# Fitting a minibinder to an insect DUF7041 domain

The target is a DUF7041 domain-containing protein from Neoptera, the group that includes most winged insects. The sequence used may represent a single domain of it.

Target sequence: MASDILGTTKQGRVQVPPFWPERPAIWFAQLEGQFELAGITADKTKFYYVTSNLDQKAALEVEDIITTPPATGKYQKIKDEICKRLSVSQEQRIRQLLEGEEIGDRTPSQFLRHLRNLAGSSSIVPDDFLRTIWVSRLPRTMQAILATQDSADLNKVAELADKIKETNSCGQIAPLNWQTKSKKPTRVDK

The site is mostly helical. Its nonpolar residues include Ile94, Leu98, Phe129 and Ile133, and its charged ones include Glu91, Arg95, Glu99, Glu102 and Arg137. The binder, a 63-residue miniprotein, meets this surface with two helices.

Starting binder: SPPPPGTPAGRRYLRRRLRRLDRAIRTMEPGMEMARNMGEVYAFFERVLAMLEADRAEVRRLL

The predicted pose of the binder on its target:
């Protein structure tokens, strides 16, 4: 009686966990536990709980199923396709992260943010691995300097990298000796 | 779309891609080591590595 107040209806109160795009199989397992606790068995009802609780990216991945669902087996179809398509999309993003990303015109901090967007959650790509990839794409002399940094705060390491790049571009210090010995630098080489 | 494999532009594209695939595979070694005790994360990286190795083999075959 009193326990019905906080979101239990007679037939439908499901406490949907926040969608977890990096681990959709776990999210579906949690959701199915809630269906059992709430006594939800109807295929269409389960389907609508899924479609109303996806983030925008996942909804776009299964737009075809949302707009034109099968006549039967709606829940199992959308569950299977979400798990498959997000895994493929995640694998493709990690391949892009590993194979193809270059810093370009970005600052080190902007590049780190871009790599984090590709990597997604730290539950799949740990920060130590992300740091290894990010550092490997910076100029080699900057890699050597950053290798001496013990900070666990990757954002602070990226701020240092920004300052190193800015200082060498401005020539304000006898740097850090960034140029090859075969060139005629305008500043001190290492 | 990539240029045809048998052309000079296609070979240039494939050689560049081969270098990037080699780098990606080399980068996977520390990532696999970091994930060794993380079960599903390790299995995920094994699938990614297998895809990269298959791509590298295909690029080598086309060159």
């Amino acid at each position: 009686m009193a326990s019905d107040i906080l979101g239990t209806t007679k037939q439908g109160r499901v406490q949907v966990p926040p969608f977890w795009p990096e681990r959709p199989a776990i999210w579906f397992a949690q959701l199915e536990g809630q269906f059992e606790l709430a006594g939800i068995t109807a295929d269409k009802t389960k389907f609508y709980y899924v479609t109303s609780n996806l983030d925008q990216k996942a909804a776009l991945e299964v737009e075809d199923i949302i707009t034109t669902p099968p006549a039967t087996g709606k829940y199992q179809k959308i569950k299977d396709e979400i798990c498959k398509r997000l895994s493929v999309s995640q694998e493709q993003r990690i391949r892009q992260l590993l194979e193809g990303e270059e810093i370009g015109d970005r600052t080190p901090s902007q590049f780190l943010r871009h790599l984090r967007n590709l990597a997604g959650s730290s539950s799949i790509v740990p920060d130590d691995f992300l740091r290894t990839i990010w550092v490997s794409r910076l100029p080699r002399t900057m890699q050597a300097i950053l290798a001496t940094q013990d900070s666990a705060d990757l954002n602070k390491v990226a701020e240092l990298a920004d300052k190193i790049k800015e200082t060498n571009s401005c020539g304000q210090i006898a740097p850090l000796n960034w140029q090859t010995k075969s060139k005629k630098p305008t500043r001190v080489d290492k | 779309s990539p240029p045809p494999p048998g052309t000079p532009a296609g070979r240039r594209y494939l050689r560049r891609r081969l270098r990037r695939l080699d780098r990606a595979i080399r980068t996977m070694e520390p990532g696999m080591e970091m994930a060794r005790n993380m079960g599903e994360v390790y299995a995920f990286f094994e699938r990614v590595l297998a895809m990269l190795e298959a791509d590298r083999a295909e690029v080598r075959r086309l060159l």

All structures here are predictions, and each effect on binding is estimated from those models rather than measured. Every design mutates the parent sequence, meaning the best binder so far, and is compared with it.

## Helix 2 and the target's charged helix

What happens when aspartate 55, in binder helix 2, is changed to tryptophan?

Result: The calculation strongly disfavors it. Asp55 forms a salt bridge with the target's Arg95, despite lying near the like-charged Glu99. With tryptophan, the binder has no reliable placement. A bulky neutral ring probably suits this charged spot poorly.

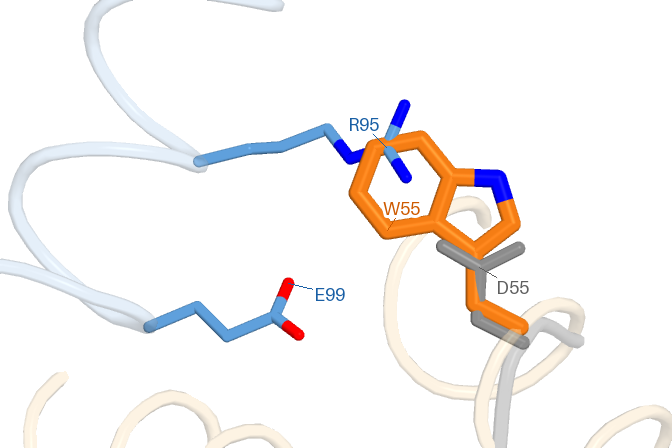
Aspartate 55 to tryptophan, overlaid on the parent pose by target Arg95 and Glu99, with the old side chain gray, the new one orange and target residues blue. These views use one predicted model apiece and draw its polar contacts as dashes; some don't hold up in repeat predictions, and the text doesn't count them.

How does helix 2 respond to glutamate 40 to glutamine, phenylalanine 44 to tyrosine and leucine 52 to valine together?

Result: This design is heavily disfavored, and its docking is uncertain. In the parent, Glu40 pairs with the target's Arg23, Phe44 rests against target Gln90, Glu91, Ile94 and Ile124, and Leu52 grazes target Arg95, Leu98 and Glu99. The mutations remove a charge, add a hydroxyl and shorten a side chain, and their effects cannot be separated.

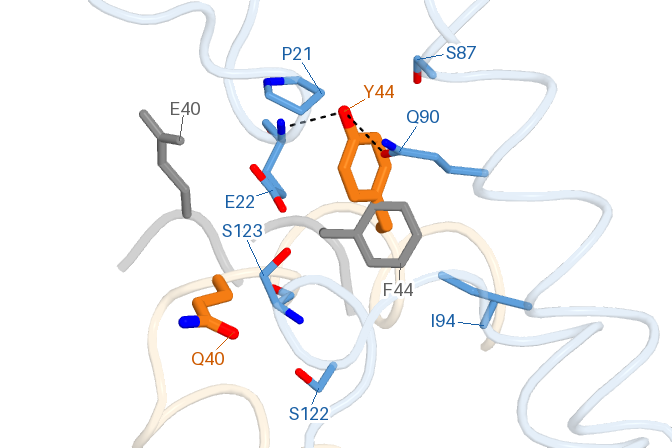
Phenylalanine 44 to tyrosine and glutamate 40 to glutamine, with target Glu22, Ser87, Gln90 and Ile94.

What about methionine 51 to glutamine, further along helix 2?

Result: The calculation favors it. Met51 simply lies against the target's Glu91 and Arg95. Gln51 still leans on Arg95 and now hydrogen-bonds to both. An amide of similar length can both donate and accept hydrogen bonds, which likely suits these oppositely charged neighbors. Gln51 joins the parent sequence.

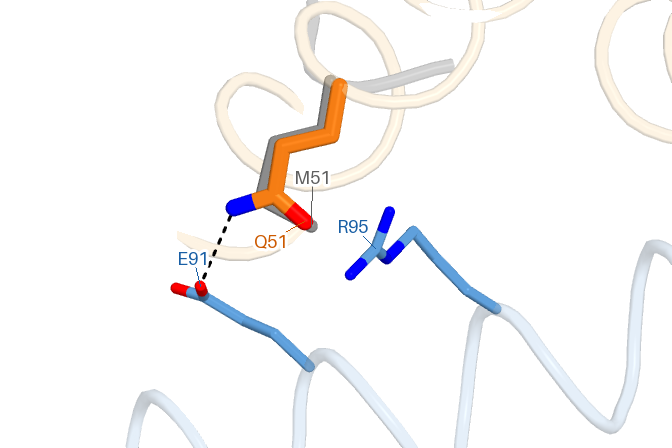
Methionine 51 to glutamine, with target Glu91 and Arg95.

What follows from methionine 38 to isoleucine in the binder's loop, plus phenylalanine 44 to tyrosine and phenylalanine 45 to tyrosine?

Result: The combination is disfavored. Ile38 loses methionine's faint contact with target Ser123. Tyr44 gives up target Ile94 and reaches Ser87, while Tyr45 keeps target Phe129, adds Ile94 and hydrogen-bonds to the backbone of Ile124. Elsewhere, binder Thr27 loses target Ile133, and binder Gln51 no longer leans on target Arg95. These losses may outweigh the new bond, but no single mutation can be blamed.

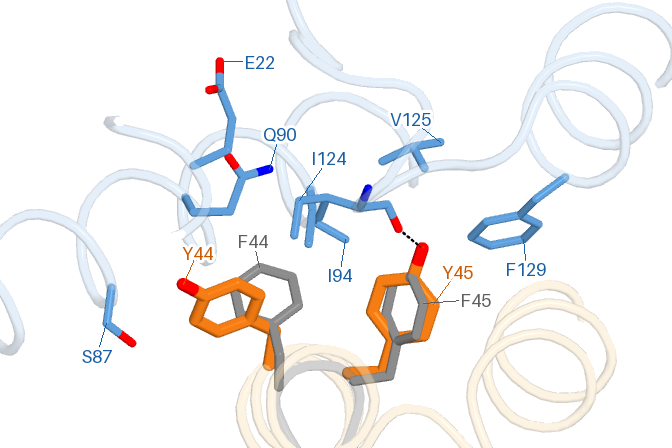
Phenylalanines 44 and 45 to tyrosine, with target Ser87, Gln90, Ile94, Ile124 and Phe129.

How does phenylalanine 44 to isoleucine fare alone?

Result: It is favored by the calculation and carried forward. Ile44 keeps the target's Gln90 and Glu91 but releases Ile94 and Ile124, and binder Phe45 takes up the contact with Ile94. The smaller side chain may let its neighbor settle in. The gain comes even though binder Arg17 and Leu21 lose target Glu99, and binder Glu40 loses target Arg23.

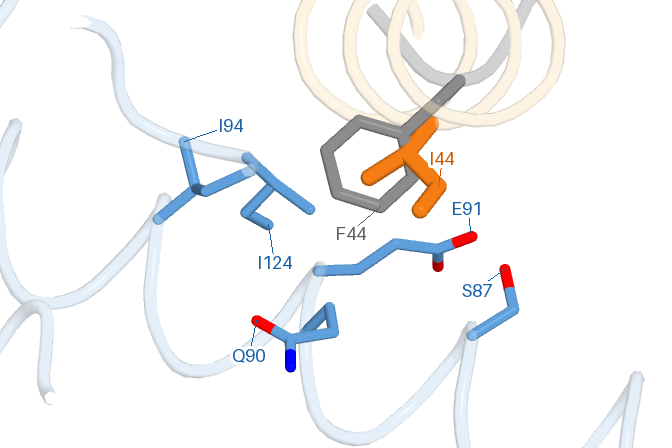
Phenylalanine 44 to isoleucine, with target Gln90, Glu91, Ile94 and Ile124.

## Around the turn between the helices

What does methionine 38 to glutamate do in the loop?

Result: The calculation has no preference, so the parent stays. Position 38 trades a contact with target Pro126 for a salt bridge with target Arg23, and binder Arg17 and Leu21 regain target Glu99. Salt bridges at an exposed edge compete with water, which may be why they add little.

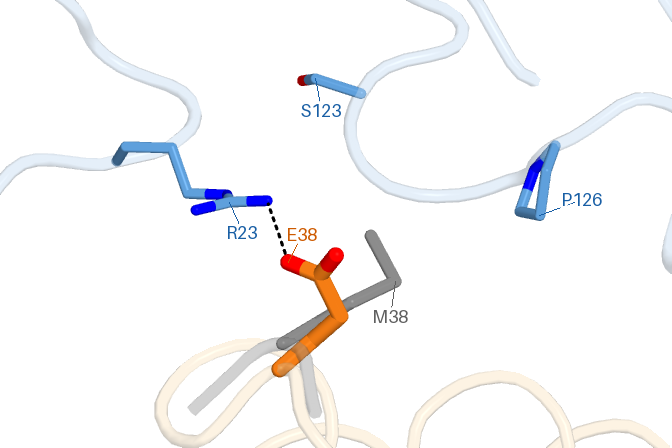
Methionine 38 to glutamate, with target Arg23, Ser123 and Pro126.

What is the effect of glycine 31 to leucine, late in helix 1?

Result: It is strongly disfavored. Gly31 only brushes the target's Phe129, whereas Leu31 presses against Phe129, Thr132 and Ile133. The added contacts do not explain the drop. Possibly glycine allows a close approach that leucine obstructs.

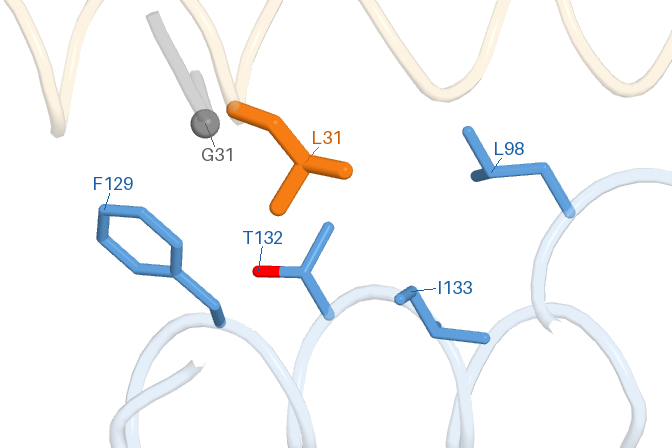
Glycine 31 to leucine, with target Phe129, Thr132 and Ile133.

And proline 30 to isoleucine, next door?

Result: This is neither favored nor disfavored, and is not kept. Ile30 turns a glancing contact with target Thr132 into a fuller one, and binder Glu40 regains its salt bridge with target Arg23. Position 30 seems to have room for a branched side chain without profiting from it.

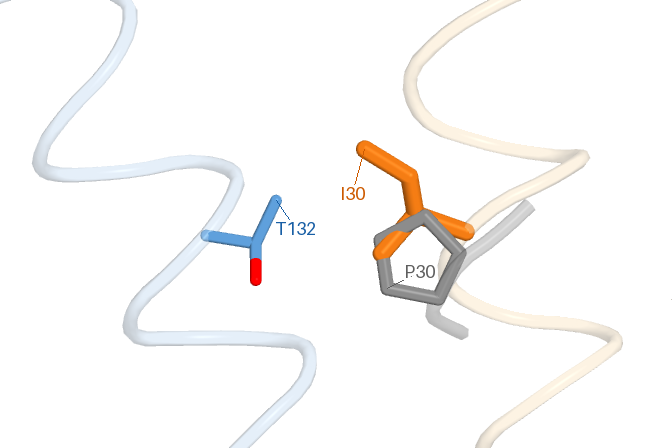
Proline 30 to isoleucine, with target Thr132.

## The middle of helix 1

What happens with alanine 24 to arginine?

Result: The calculation comes down heavily against it and finds no dependable binding mode. Ala24 sits directly against the target's Leu98. Although target Glu99 is nearby, a long charged side chain probably cannot fit where a methyl group meets a nonpolar surface.

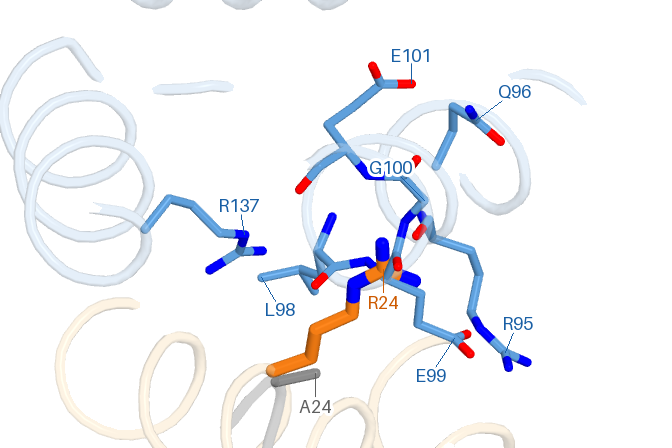
Alanine 24 to arginine, overlaid on the parent pose, with target Arg95, Leu98 and Glu99.

How does the binder's arginine 23 to tyrosine compare?

Result: It is strongly disfavored. Binder Arg23 pairs with target Glu102 while lying against the like-charged Arg137. Tyr23 instead touches and hydrogen-bonds to target Ser136, and binder Arg20 loses its own salt bridge to Glu102. The rigid ring may disturb how this part of the helix sits.

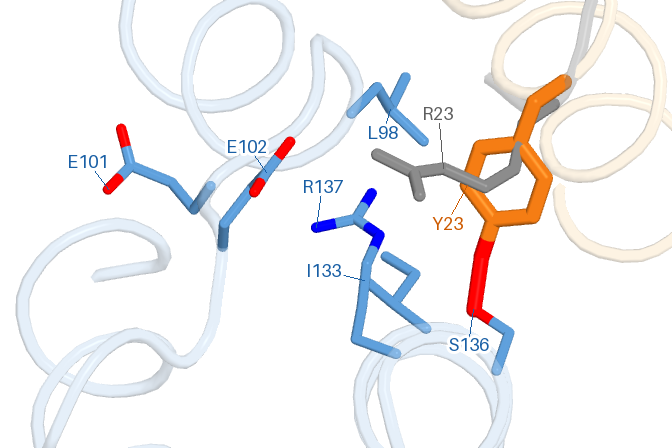
Binder arginine 23 to tyrosine, with target Glu102, Ser136 and Arg137.

What if the mutation is instead arginine 23 to aspartate?

Result: The calculation rates it level with the parent, which is retained. Asp23 makes no lasting target contact, shedding both the attraction to Glu102 and the repulsion from Arg137, which may roughly cancel. Binder Asp55 also moves clear of target Glu99. Losing position 23's salt bridge is therefore unlikely to explain the tyrosine result by itself.

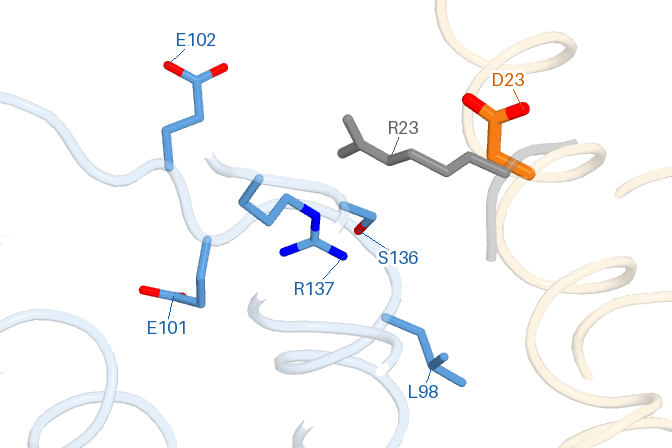
Binder arginine 23 to aspartate, with target Glu102, Ser136 and Arg137.

## Across both helices

What comes of combining methionine 28 to tryptophan, isoleucine 44 to histidine and glutamine 51 to tryptophan?

Result: The design is strongly disfavored, with no trustworthy complex. In the parent, Met28 covers target Leu98, Ile44 meets target Gln90 and Glu91, and Gln51 hydrogen-bonds to Glu91 beside target Arg95. Rings at all these positions plausibly crowd the interface, though the individual costs are unknown.

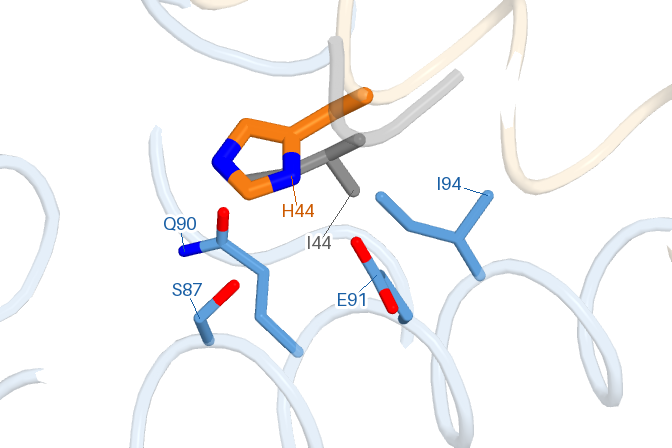
Isoleucine 44 to histidine, with target Ser87, Gln90, Glu91 and Ile94.

How does helix 1 take threonine 27 to lysine?

Result: The calculation sharply disfavors it and cannot place the binder with confidence. Thr27 nestles among the target's Leu98, Phe129, Thr132 and Ile133. Lysine would likely force both extra length and an unpaired charge into this largely nonpolar patch.

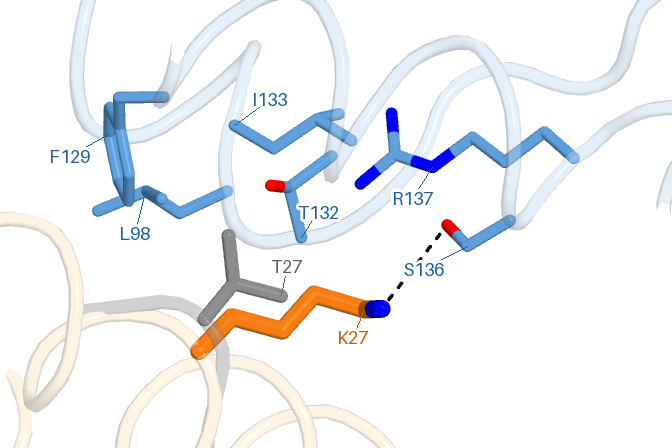
Threonine 27 to lysine, with target Leu98, Phe129, Thr132 and Ile133.

What about isoleucine 44 to lysine, valine 48 to lysine and leucine 52 to aspartate, along helix 2?

Result: Together they are heavily disfavored, leaving the binding mode unresolved. The parent's nonpolar stripe runs along the target: Ile44 over Gln90 and Glu91, Val48 over Glu91, Ile94 and Arg95, and Leu52 over Arg95 and Glu99. Opposite charges are within reach, but burying new charges probably costs more than pairing them returns.

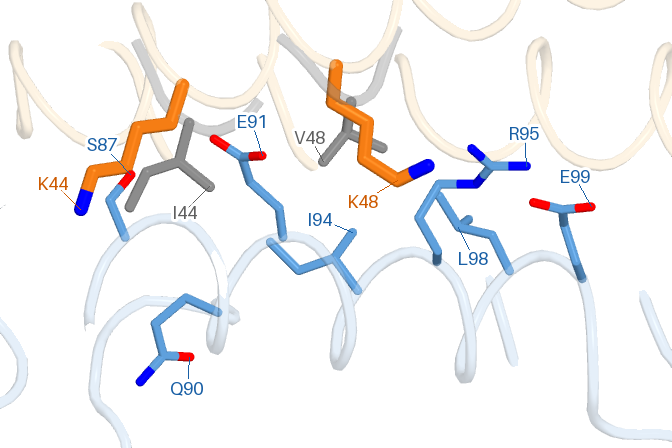
Isoleucine 44 and valine 48 to lysine, overlaid on the parent pose, with target Glu91, Ile94 and Arg95.

What does proline 30 to glutamate do?

Result: The calculation is indifferent, and the parent stands. Glu30 rests on target Thr132, which proline only skims, while binder Thr27 loses target Phe129. Since isoleucine and glutamate fare alike, position 30 is probably partly exposed to water.

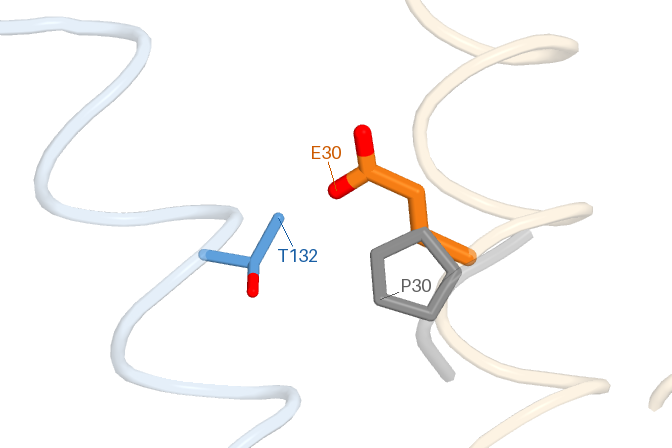
Proline 30 to glutamate, with target Thr132.

How does arginine 20 to leucine fare in helix 1?

Result: It is strongly disfavored, and the model no longer settles on a credible arrangement. Arg20 forms a salt bridge with target Glu102, which leucine cannot make. That pairing may help position the helix beside the target's acidic Glu99 and Glu102.

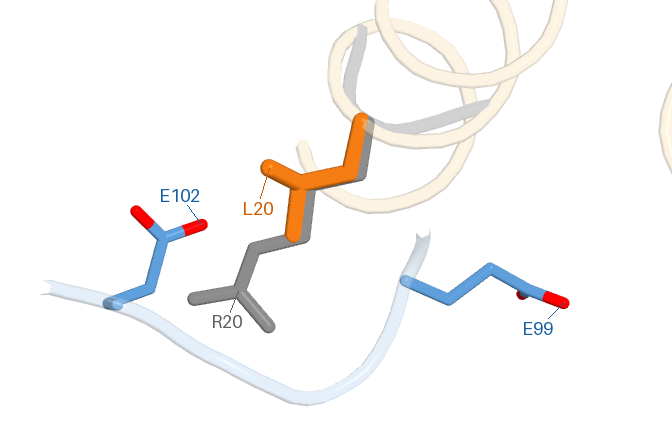
Arginine 20 to leucine, overlaid on the parent pose, with target Glu99 and Glu102.

What results from methionine 28 to isoleucine, proline 30 to isoleucine and methionine 38 to glutamate together?

Result: The calculation favors this design, and it becomes the parent sequence. Ile28 keeps target Leu98 and adds Phe129, Ile30 sits on target Thr132, and Glu38 leaves target Pro126 without finding a stable partner. The latter two mutations are each neutral alone, which points toward better nonpolar packing by Ile28. However, Ile28 is never tested alone, so the gain may need the combination.

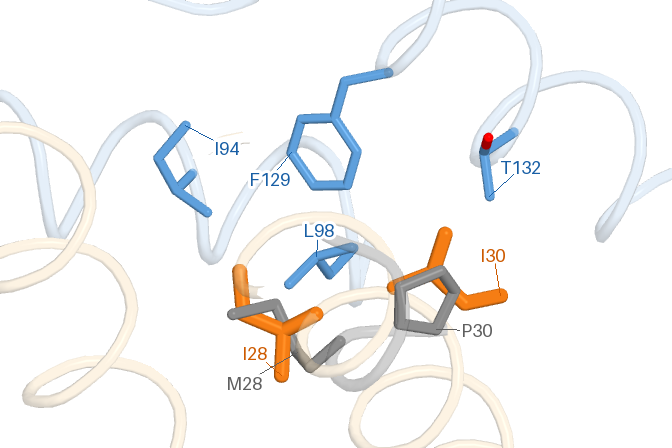
Methionine 28 and proline 30 to isoleucine, with the old binder overlaid on the new pose by target Leu98, Phe129 and Thr132.

What is the effect of arginine 19 to serine, arginine 20 to isoleucine and valine 48 to phenylalanine?

Result: The set is disfavored. Position 19 stays out of contact, while Ile20 gives up the salt bridge with target Glu102 and meets Glu99. Phe48 extends valine's contacts with target Glu91 and Ile94 to Arg95 and Leu98. The binder shifts: its Ala24 gains target Glu99, but its Arg23, Val41 and Phe45 lose target Ser136, Ile124 and Ile94, respectively. The larger ring, the lost charge pair or both may be responsible.

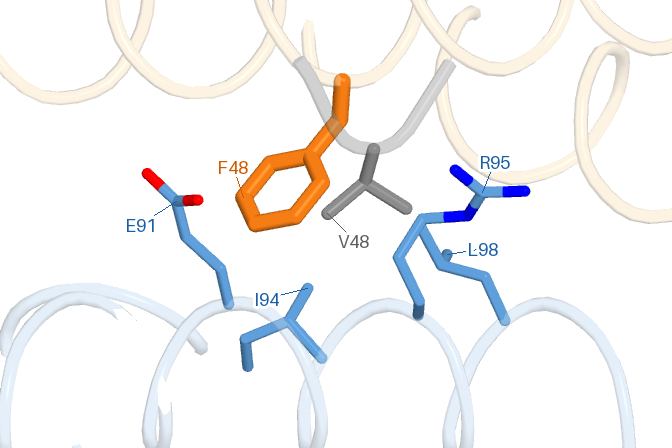
Valine 48 to phenylalanine, with target Glu91, Ile94, Arg95 and Leu98.

## The whole interface

The best design carries Ile28, Ile30, Glu38, Ile44 and Gln51. The calculation strongly favors it over the starting binder and predicts its interface with confidence.

Final binder: SPPPPGTPAGRRYLRRRLRRLDRAIRTIEIGMEMARNEGEVYAIFERVLAQLEADRAEVRRLL

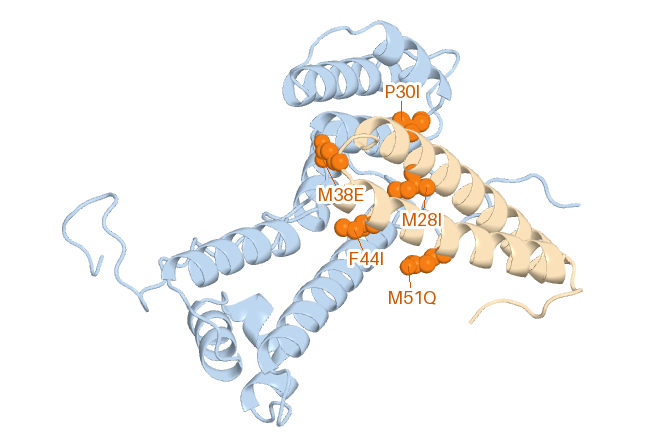
The final complex, with the target pale blue, the binder pale orange and the side chains that differ from the start as orange spheres.

The predictions favor close, compact cover for the target's Ile94, Leu98, Phe129 and Ile133. On binder helix 1, that means small residues at 24, 27 and 31, with isoleucine at 28 in the best combination. On helix 2, isoleucine is preferred to phenylalanine at 44, alongside the retained nonpolar Phe45, Val48 and Leu52.

Around this core, the models favor matched polar partners: binder Gln51 for target Glu91, binder Asp55 for target Arg95, and binder Arg20 for target Glu102. Binder Arg47 also pairs with Glu91, though it is never varied. Binder positions 30 and 38 tolerate either nonpolar or acidic side chains.

The calculations argue against long charged residues at binder positions 24 and 27, added bulk at 31, aromatic rings at 23 and 55, leucine at 20, and charging the stripe formed by 44, 48 and 52. Extra contacts alone do not improve predicted binding; the side chain also has to suit the space and chemistry of its spot.